# Reshaping a nanobody's interface with TadA

Our target is the bacterial Flp pilus assembly complex ATPase component TadA.

Target sequence: MVAALRTIMDPSLNIITVEDPVEYFIEGARQVKLNPKLDFEGALRAILRHDPDIVMVGEMRDKTTAEIAIKLANTGHLTLSTLHTNDAPSALSRLFKMGVEPFLIAYSVNIVVAQRLIRKLCTRCRAKVKDLDRVALGKLGLSEQEIDAGTFFRPVGCIDCLKGYKGRVAIHEALYFSRDIRQLILNAGDSINEEALRQMAIDNGMVTLRQRALDLLKTGVTSIDEVTAATSED

Starting nanobody, numbered sequentially along the chain: QVQLVESGGGLVQSGDSLRLSCTASGRSIILFVMGWYRQAPGKRRELVADIFIKPLINYADSVKGRFTISRDNTKDTVYLQMNSLKPEDTAVYYCNARDLRSGEDYWGKGTQVTVSS

Folding the sequences together gives this model.
């Protein structure tokens, strides 16, 4: 979250955070620390008096934190928070499991961004794959043309890397809440159909984590094993 | 209320470049996801590119490496630089703005891009 907030920092923006505790100092932001004298409700009232452009609520680990983020979002402020989730559609199921009502999700959430880190192959020792498993690559989502045009590598290992890998790269997917997405959430009943949600988002232009990872794979930035591990859906 | 005005469309030859602009009025676009969509005759409107901040830029596969989206928040303007144009890029191009605070969408009237072979 801190890296994402630093990326959107702009001097013209009034940014306030609510944290318990404040773990990292963020230059240019007003970071509010919760304590026995200042609970989330008191912090919320104080924040709204400042009319912030962006409010960051710390990781949503429970219903209490999620309710605060929703209350702030319902006031028309850009509210940022985090969840531990595999992809953008799964975040909505996580909110359901926390006890957040579908109506509040549908009208309080405007975007979900999922991020994964993928290890990069060491450029000194990576080796071209001689016997491609074309069935496995097709199963991951590559077309025959992409397989033919791509260059695929595997990890080896050398003195300059850790078991064939050196460094990481981020991949992102962004699920924007269109009218049809909101309607699907409202009609979900007690649980969200993640597959229907994912497909609707794809139809609306979402580039999935899998597709982002495949772009890295076919240019030799990462390995088949990394793509499989980082973008497996369970 | 936000109004979006596209410009920069036209008729060009295959291999040429064009730069589309979309200027917003009514509100600052700093907290908006800005995007370009296109619609060819008889086809559905499709995403070309969108941008919020640098890590959150999307491109359609058909335009990757050829098109570049950018934004200038001080001018409330989003740009689409279109290089190496192909006849299949022929469409009406629409600017879209989504307010991340409210979730409301705004659309421009569109600008025609025609690429002859």
């Amino acid at each position: 979250m801190v890296a994402a907030l630093r990326t959107i920092m702009d001097p013209s923006l009034n940014i306030i955070t609510v944290e318990d505790p404040v773990e990292y100092f963020i230059e240019g932001a007003r970071q509010v620390k919760l304590n026995p004298k200042l609970d989330f409700e008191g912090a919320l009232r104080a924040i709204l008096r400042h009319d912030p452009d962006i409010v960051m609520v710390g990781e949503m680990r429970d219903k209490t934190t999620a309710e605060i983020a929703i209350k702030l979002a319902n006031t028309g402020h850009l509210t940022l928070s985090t969840l531990h989730t595999n992809d953008a559609p799964s975040a909505l199921s996580r909110l359901f499991k926390m006890g957040v009502e579908p109506f509040l999700i549908a009208y309080s959430v405007n975007i979900v961004v999922a991020q994964r880190l993928i290890r990069k192959l060491c450029t000194r020792c990576r080796a071209k794959v001689k016997d491609l498993d074309r069935v496995a690559l097709g199963k991951l989502g590559l077309s025959e043309q992409e397989i033919d045009a791509g260059t695929f590598f595997r990890p080896v290992g050398c003195i300059d890397c850790l078991k064939g890998y050196k460094g990481r790269v981020a991949i992102h997917e962004a699920l924007y809440f269109s009218r049809d997405i909101r309607q699907l959430i409202l009609n979900a009943g007690d649980s969200i159909n993640e597959e229907a949600l994912r497909q609707m988002a794809i139809d609306n232009g979402m580039v999935t984590l899998r597709q982002r990872a495949l772009d890295l794979l076919k240019t030799g930035v990462t390995s088949i094993d990394e793509v499989t591990a980082a973008t497996s859906e369970d | 209320q936000v109004q979006l005005v596209e410009s920069g469309g036209g008729l060009v030859q295959s291999g040429d470049s064009l730069r589309l602009s979309c200027t917003a009025s009514g509100r600052s676009i700093i907290l908006f996801v800005m995007g370009w969509y296109r619609q060819a005759p008889g086809k559905r409107r499709e995403l070309v590119a969108d941008i919020f901040i640098k890590p959150l830029i999307n491109y359609a596969d058909s335009v990757k490496g050829r098109f570049t989206i950018s934004r200038d928040n001080t001018k409330d303007t989003v740009y689409l630089q279109m290089n190496s144009l192909k006849p299949e890029d022929t469409a009406v191009y629409y600017c879209n703005a989504r307010d991340l605070r409210s979730g409301e969408d705004y659309w421009g009237k569109g600008t025609q891009v025609t690429v002859s072979s």

Every structure and every effect on binding here is computed rather than measured.

## CDR2 and its neighbours

We begin with Val33→Met/Asn58→Tyr in the nanobody. Val33, in CDR1, rests against the target's Tyr176, while Asn58, in CDR2, hydrogen-bonds to the target's Arg212. These swaps are expected to weaken the complex, so the starting design remains the current lead. The mutant has no reliable placement on TadA. Both new side chains are larger, so crowding is one possibility.

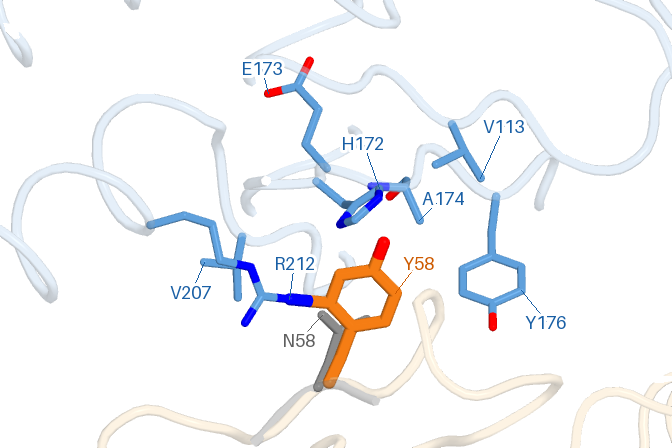
Asn58→Tyr near the target's Tyr176, Val207 and Arg212, with the old side chain gray, the new one orange and target residues blue. Each close-up shows one of several predicted models, with close polar atoms joined by dashes; the text goes by what most predictions agree on, which may be fewer bonds.

Next comes Tyr59→Ala/Arg98→Lys. Tyr59 in CDR2 grazes the target's Val207, and Arg98 in CDR3 leans on its Tyr176. Following these swaps, the nanobody is predicted to bind more strongly, and we carry both forward. Ala59 only brushes the target's Gly205 and Val207, and Lys98 makes no lasting contact, but our Asn58 gains a hydrogen bond to the backbone of the target's Ala174. Perhaps the smaller pair lets CDR2 settle better.

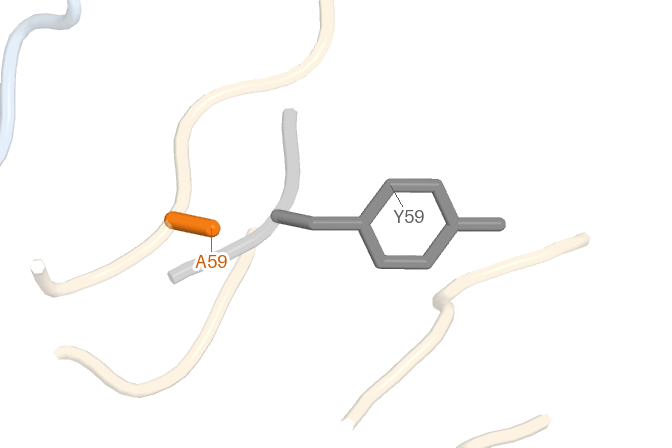
Tyr59→Ala, with no target residue close enough to be drawn.

Now consider Asn58→His/Ser102→Arg. Asn58 hydrogen-bonds to the target's Arg212 and the backbone of its Ala174 and Val207, and lies against its Gly205 and Met206. Ser102 in CDR3 skims the target's Asn110. This mutant's predicted affinity is far lower than the current lead's. No dependable complex emerges, though we might infer that a histidine ring cannot reproduce the amide's bonding geometry.

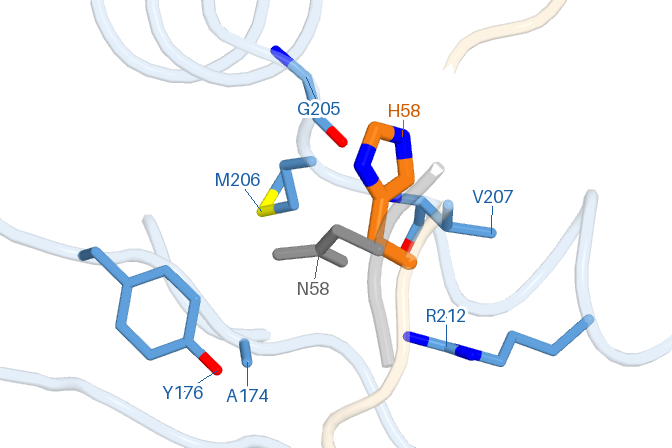
Asn58→His laid onto the earlier design's pose, near the target's Ala174, Val207 and Arg212.

In Leu56→Gln/Ser102→Leu, we change that same serine along with a CDR2 leucine that nestles against the target's Val113 and His172. Judged against the current lead, the modelled hold is far looser. The new contacts are uncertain. Putting a polar amide against valine could be costly, but Ser102 has changed in both of these setbacks and may matter too.

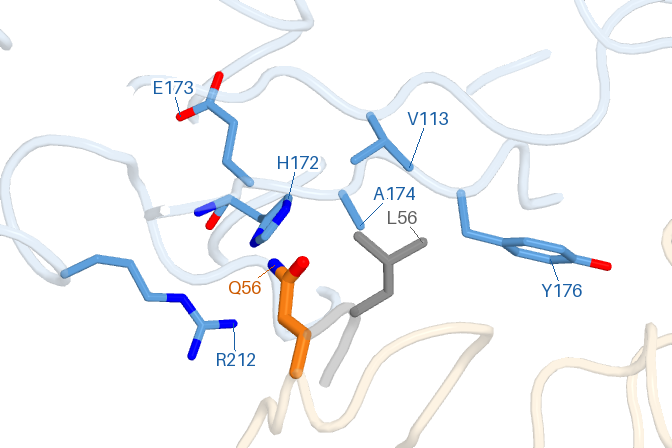
Leu56→Gln beside the target's Val113 and His172.

## CDR3 at the target's Leu78 and Asn110

Take Leu100→Lys/Arg101→Ile. Leu100 touches the target's Ile111 and makes a backbone hydrogen bond to its Asn110, while Arg101 lies along its Gly76, His77 and Leu78. The pair is expected to weaken the complex greatly, and no convincing binding arrangement appears. Lysine may bring charge into a greasy contact, and isoleucine may lack the arginine's reach.

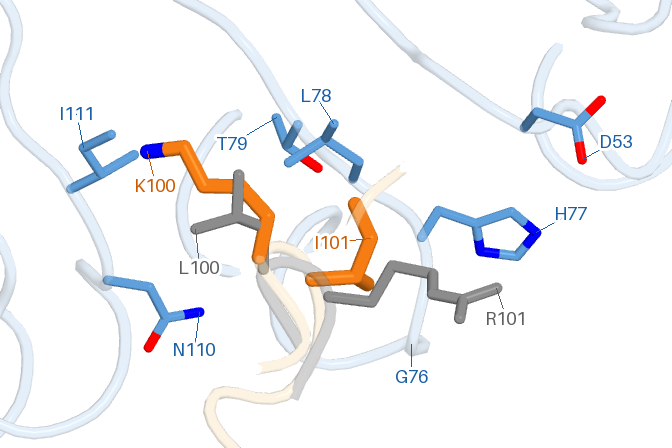
Leu100→Lys/Arg101→Ile laid onto the earlier design's pose, near the target's His77, Leu78 and Ile111.

Pro55→Val/Leu100→Ser pairs that leucine with a CDR2 proline sitting against the target's His172. With these swaps, the nanobody is predicted to bind far more weakly. We have no trustworthy structure to inspect, but serine offers little to the target's Ile111, and losing proline could make CDR2 floppier.

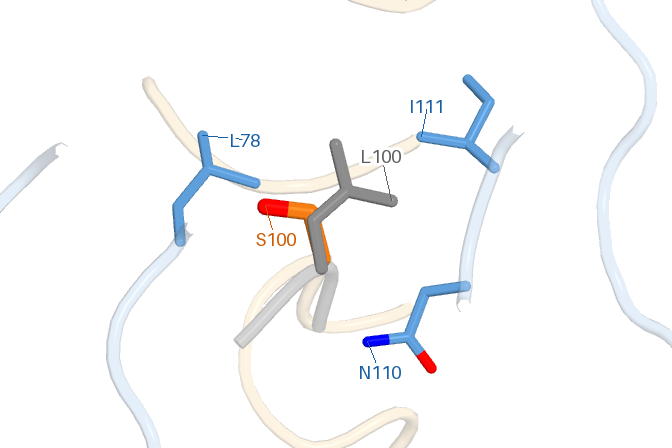
Leu100→Ser with the target's Leu78, Asn110 and Ile111.

## CDR1 and the surrounding loops

We turn to Leu31→Pro/Ile57→Ala. Leu31 in CDR1 fits against the target's Asp53, Ile54 and Leu78, and the backbone of Ile57 in CDR2 hydrogen-bonds to its Arg212. Computed affinity falls far below the current lead's, and the mutant's position is unresolved. Proline could both shrink a hydrophobic contact and bend the loop, while alanine might give CDR2 less support.

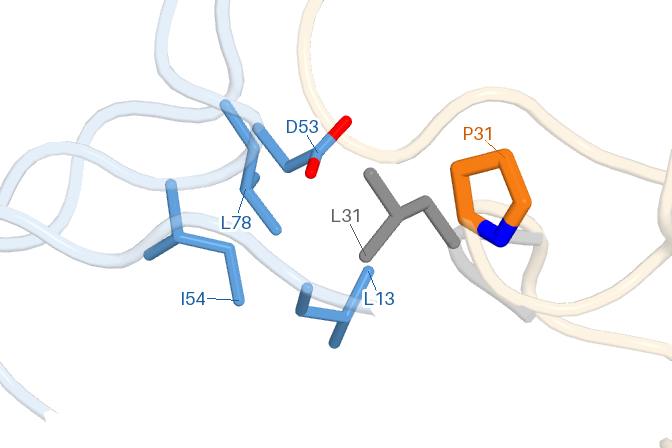
Leu31→Pro laid onto the earlier design's pose, near the target's Asp53, Ile54 and Leu78.

What about Ile30→Thr/Val33→Pro, both in CDR1? Ile30 contacts the target's Asp10 and Leu13, and Val33 meets its Tyr176. Against the current lead, the predicted hold is firmer, so we keep both swaps.

Thr30 has no stable contact, but Pro33 stays against the target's Tyr176, and our Lys98 joins it there. Meanwhile our Asp50 eases off that ring, and Asn58 loses its bonds to the target's backbone at Ala174 and Val207. The contacts alone don't explain the gain, although proline might steady a useful loop shape.

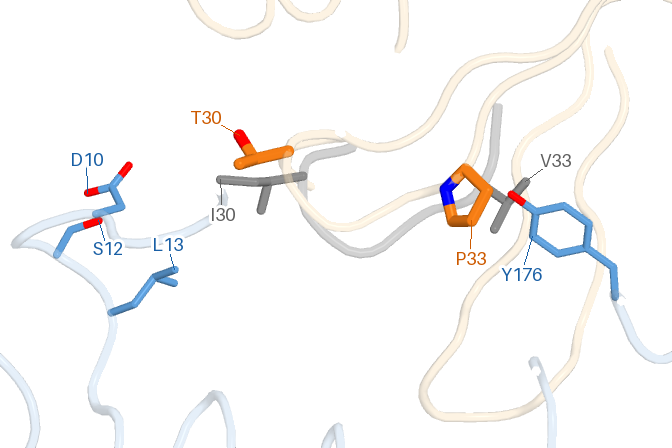
Ile30→Thr/Val33→Pro with the target's Asp10, Leu13 and Tyr176.

## Across CDR2 and CDR3

From here we try Asp50→Gly/Arg101→Leu. Asp50 in CDR2 now only grazes the target's Tyr176, and Arg101 still covers its Gly76, His77 and Leu78. The expected result is a much weaker complex, with no clear docking position. Leucine may be too short for the arginine's job, and glycine could loosen the base of CDR2.

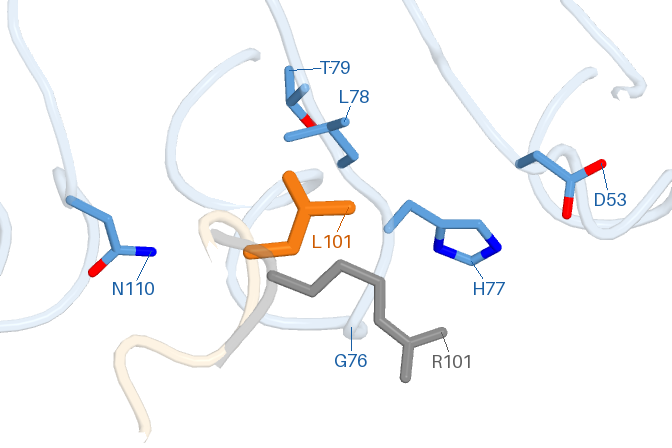
Arg101→Leu laid onto the earlier design's pose, near the target's Gly76, His77 and Leu78.

Lys54→Thr/Arg101→Gln puts a polar residue in that arginine's place and changes a CDR2 lysine that brushes the target's Thr7. After these swaps, predicted binding is far weaker. The geometry is too uncertain to read, but polarity alone may not replace the arginine's length and charge.

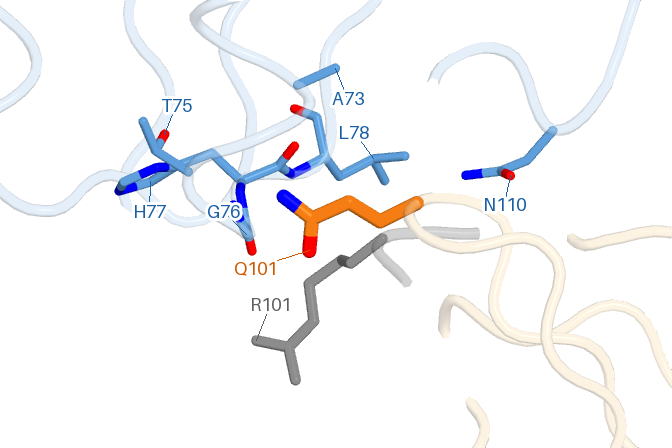
Arg101→Gln laid onto the earlier design's pose, beside the target's Gly76, His77 and Leu78.

In Ile57→Leu/Gly103→Ala, both old residues make only glancing contact, Ile57 with the target's Arg212 and Gly103, in CDR3, with its Asn110 and Arg182. Predicted affinity is far lower than the current lead's, and no reliable complex forms in the model. Such faint contacts don't account for this. Possibly the loop needs a turn that glycine makes most easily.

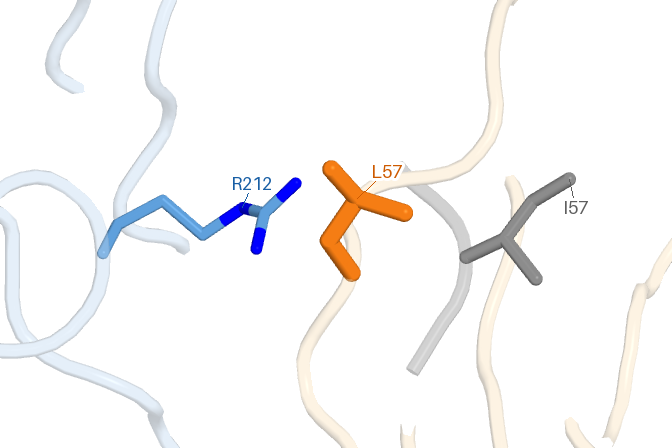
Ile57→Leu next to the target's Arg212.

Now take Asn58→Val/Arg101→Gln. Asn58 touches the target's Val207 and hydrogen-bonds to its Arg212, while Arg101 lies along its Gly76 to Leu78. Compared with the current lead, the modelled grip is far looser, with no settled placement. Valine's side chain cannot hydrogen-bond, but Gln101 has already accompanied a large loss, so we cannot single out position 58.

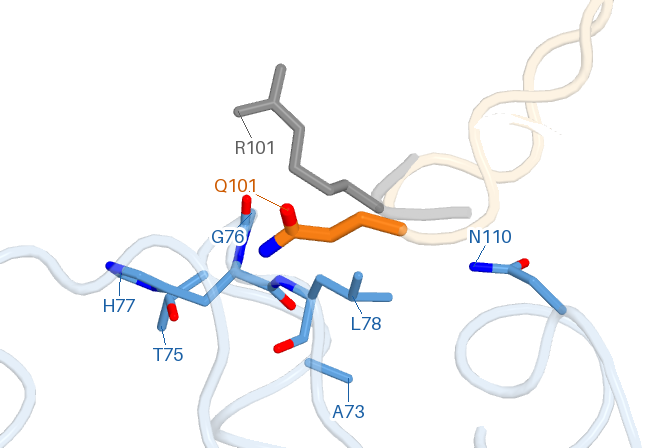
Arg101→Gln laid onto the earlier design's pose, with the target's His77, Leu78 and Asn110.

## Around the target's Tyr176, Ile111 and Ile8

Pro33→Arg/Phe52→Tyr replaces the proline on the target's Tyr176 and a CDR2 phenylalanine that skims its Ile111 and Tyr176. These swaps are expected to weaken the complex severely. We cannot place the mutant with confidence, but a long charged chain and an added hydroxyl may suit this largely nonpolar patch poorly.

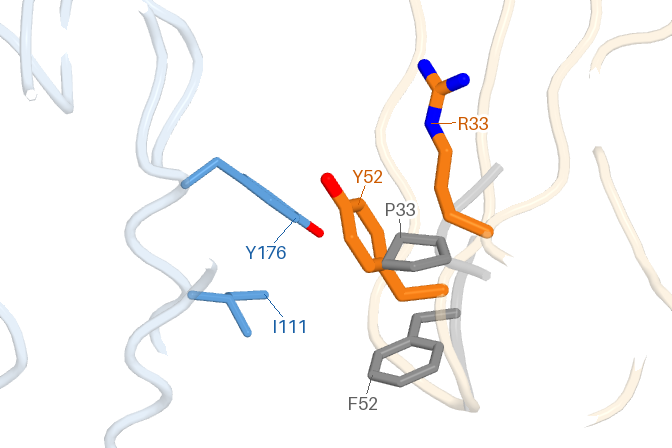
Pro33→Arg/Phe52→Tyr with the target's Ile111 and Tyr176.

Pro33→Val/Ile53→Phe returns that proline to valine and changes a CDR2 isoleucine resting on the target's Ile8. Following this pair, the nanobody is predicted to bind more weakly. Phe53 meets the target's Thr7 and Ile8, but Val33 leaves its Tyr176 and merely grazes its Ile111. Losing the ring contact is a plausible cause.

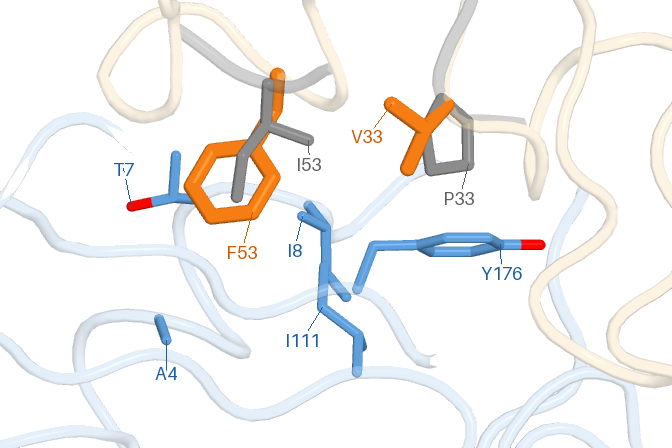
Pro33→Val/Ile53→Phe with the target's Thr7, Ile8, Ile111 and Tyr176.

Next is Leu100→Phe/Gly103→Ser. Leu100 now sits among the target's Leu78, Asn110 and Ile111, keeping its backbone bond to Asn110, and Gly103 brushes the target's Asn110 and Arg182. Computed affinity is far below the current lead's, and the new contacts cannot be trusted. The ring may be too bulky for a site that seems to fit leucine, or serine may strain the loop.

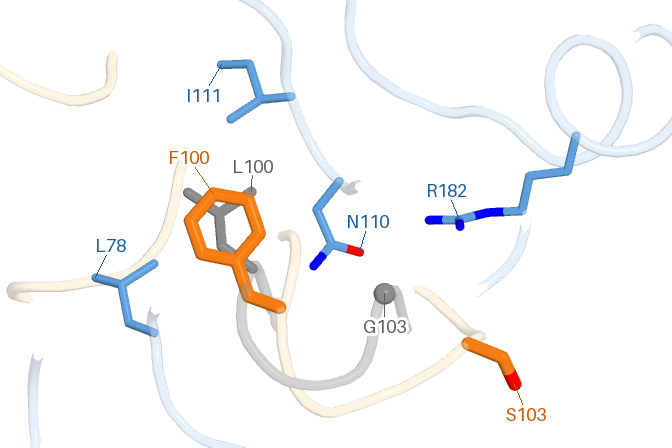
Leu100→Phe/Gly103→Ser with the target's Leu78, Asn110, Ile111 and Arg182.

Consider Ile53→Gln/Asn58→Gln. Ile53 rests on the target's Ile8, and Asn58 contacts its Val207 and bonds to its Arg212. Judged against the current lead, the predicted hold is far firmer, and both swaps go forward.

Gln53 still lies against the target's Ile8. Gln58 stays against the target's Val207 and trades the Arg212 bond for one to that valine's backbone. Its extra methylene may position the amide better, though we cannot divide the credit between the swaps.

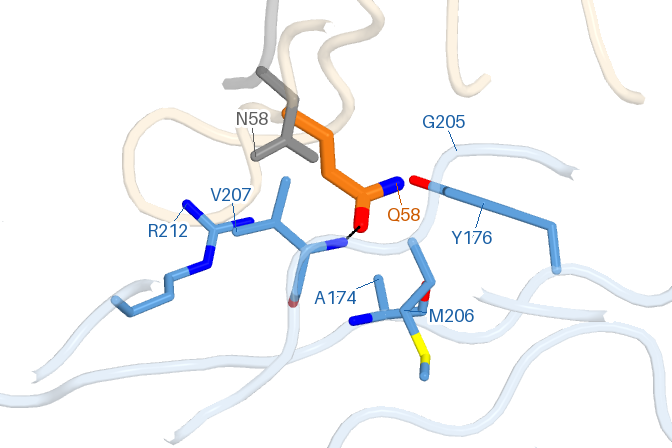
Asn58→Gln among the target's Gly205, Met206, Val207 and Arg212.

With Phe52→Met/Gly103→Ser, we revisit light contacts, Phe52 at the target's Ile111 and Tyr176 and Gly103 at its Asn110 and Arg182. This pair is expected to weaken the complex greatly. Those contacts persist, Ser103 also grazes the target's Tyr107, and our Asp50 settles onto its Tyr176, so contacts don't explain the loss. Every mutant replacing Gly103 fares badly, which suggests a role in loop shape.

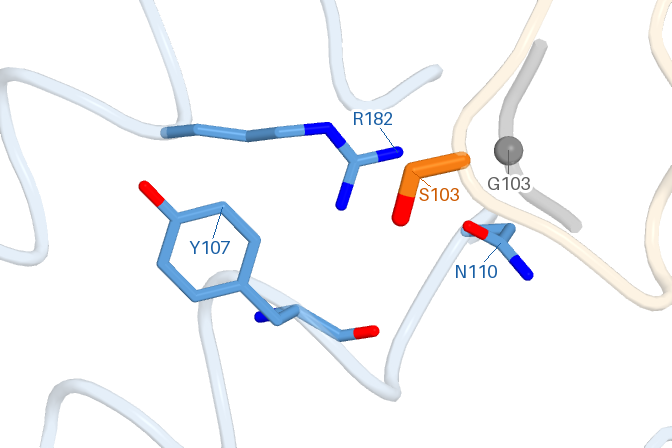
Gly103→Ser near the target's Tyr107, Asn110 and Arg182.

## The interface as a whole

Our best design carries Ile30→Thr/Val33→Pro/Ile53→Gln/Asn58→Gln/Tyr59→Ala/Arg98→Lys. It is predicted to bind far better than the start, with a confidently modelled interface.

Final sequence: QVQLVESGGGLVQSGDSLRLSCTASGRSITLFPMGWYRQAPGKRRELVADIFQKPLIQAADSVKGRFTISRDNTKDTVYLQMNSLKPEDTAVYYCNAKDLRSGEDYWGKGTQVTVSS

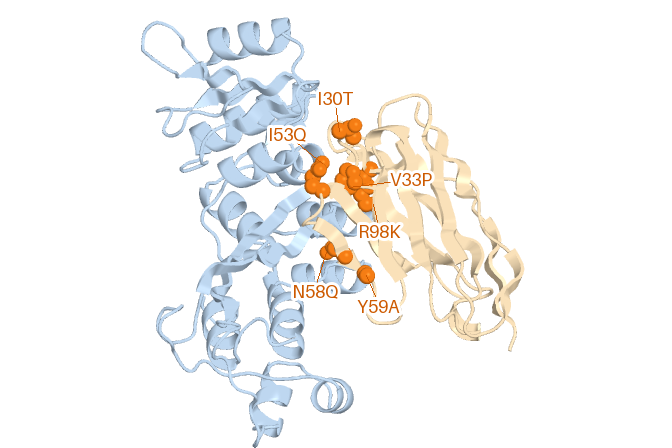
The whole final complex, with TadA pale blue, the nanobody pale orange and side chains that differ from the start as orange spheres.

So what does TadA want from a binder? The predictions favor medium-sized hydrophobic side chains on its nonpolar patches: Leu31 on the target's Ile54 and Leu78, Leu56 on its Val113 and His172, and Leu100 on its Leu78 and Ile111. They favor compact prolines against rings, with Pro33 joining Lys98 on the target's Tyr176 and Pro55 on its His172.

Among polar residues, they favor a long Arg101 along the target's Gly76 to Leu78, and the flexible amides of Gln53 and Gln58 at its Ile8 and Val207. The backbone of Ile57 bonds to the target's Arg212. From the framework, Leu47 meets the target's Gly205 and Lys64 forms a salt bridge with its Asp215.

The predictions argue against shortening Arg101, replacing the loop leucines, Phe52 or Gly103, and putting a ring at binder position 58 or a long side chain at 33. Because the swaps all come in pairs, each of these preferences remains an inference.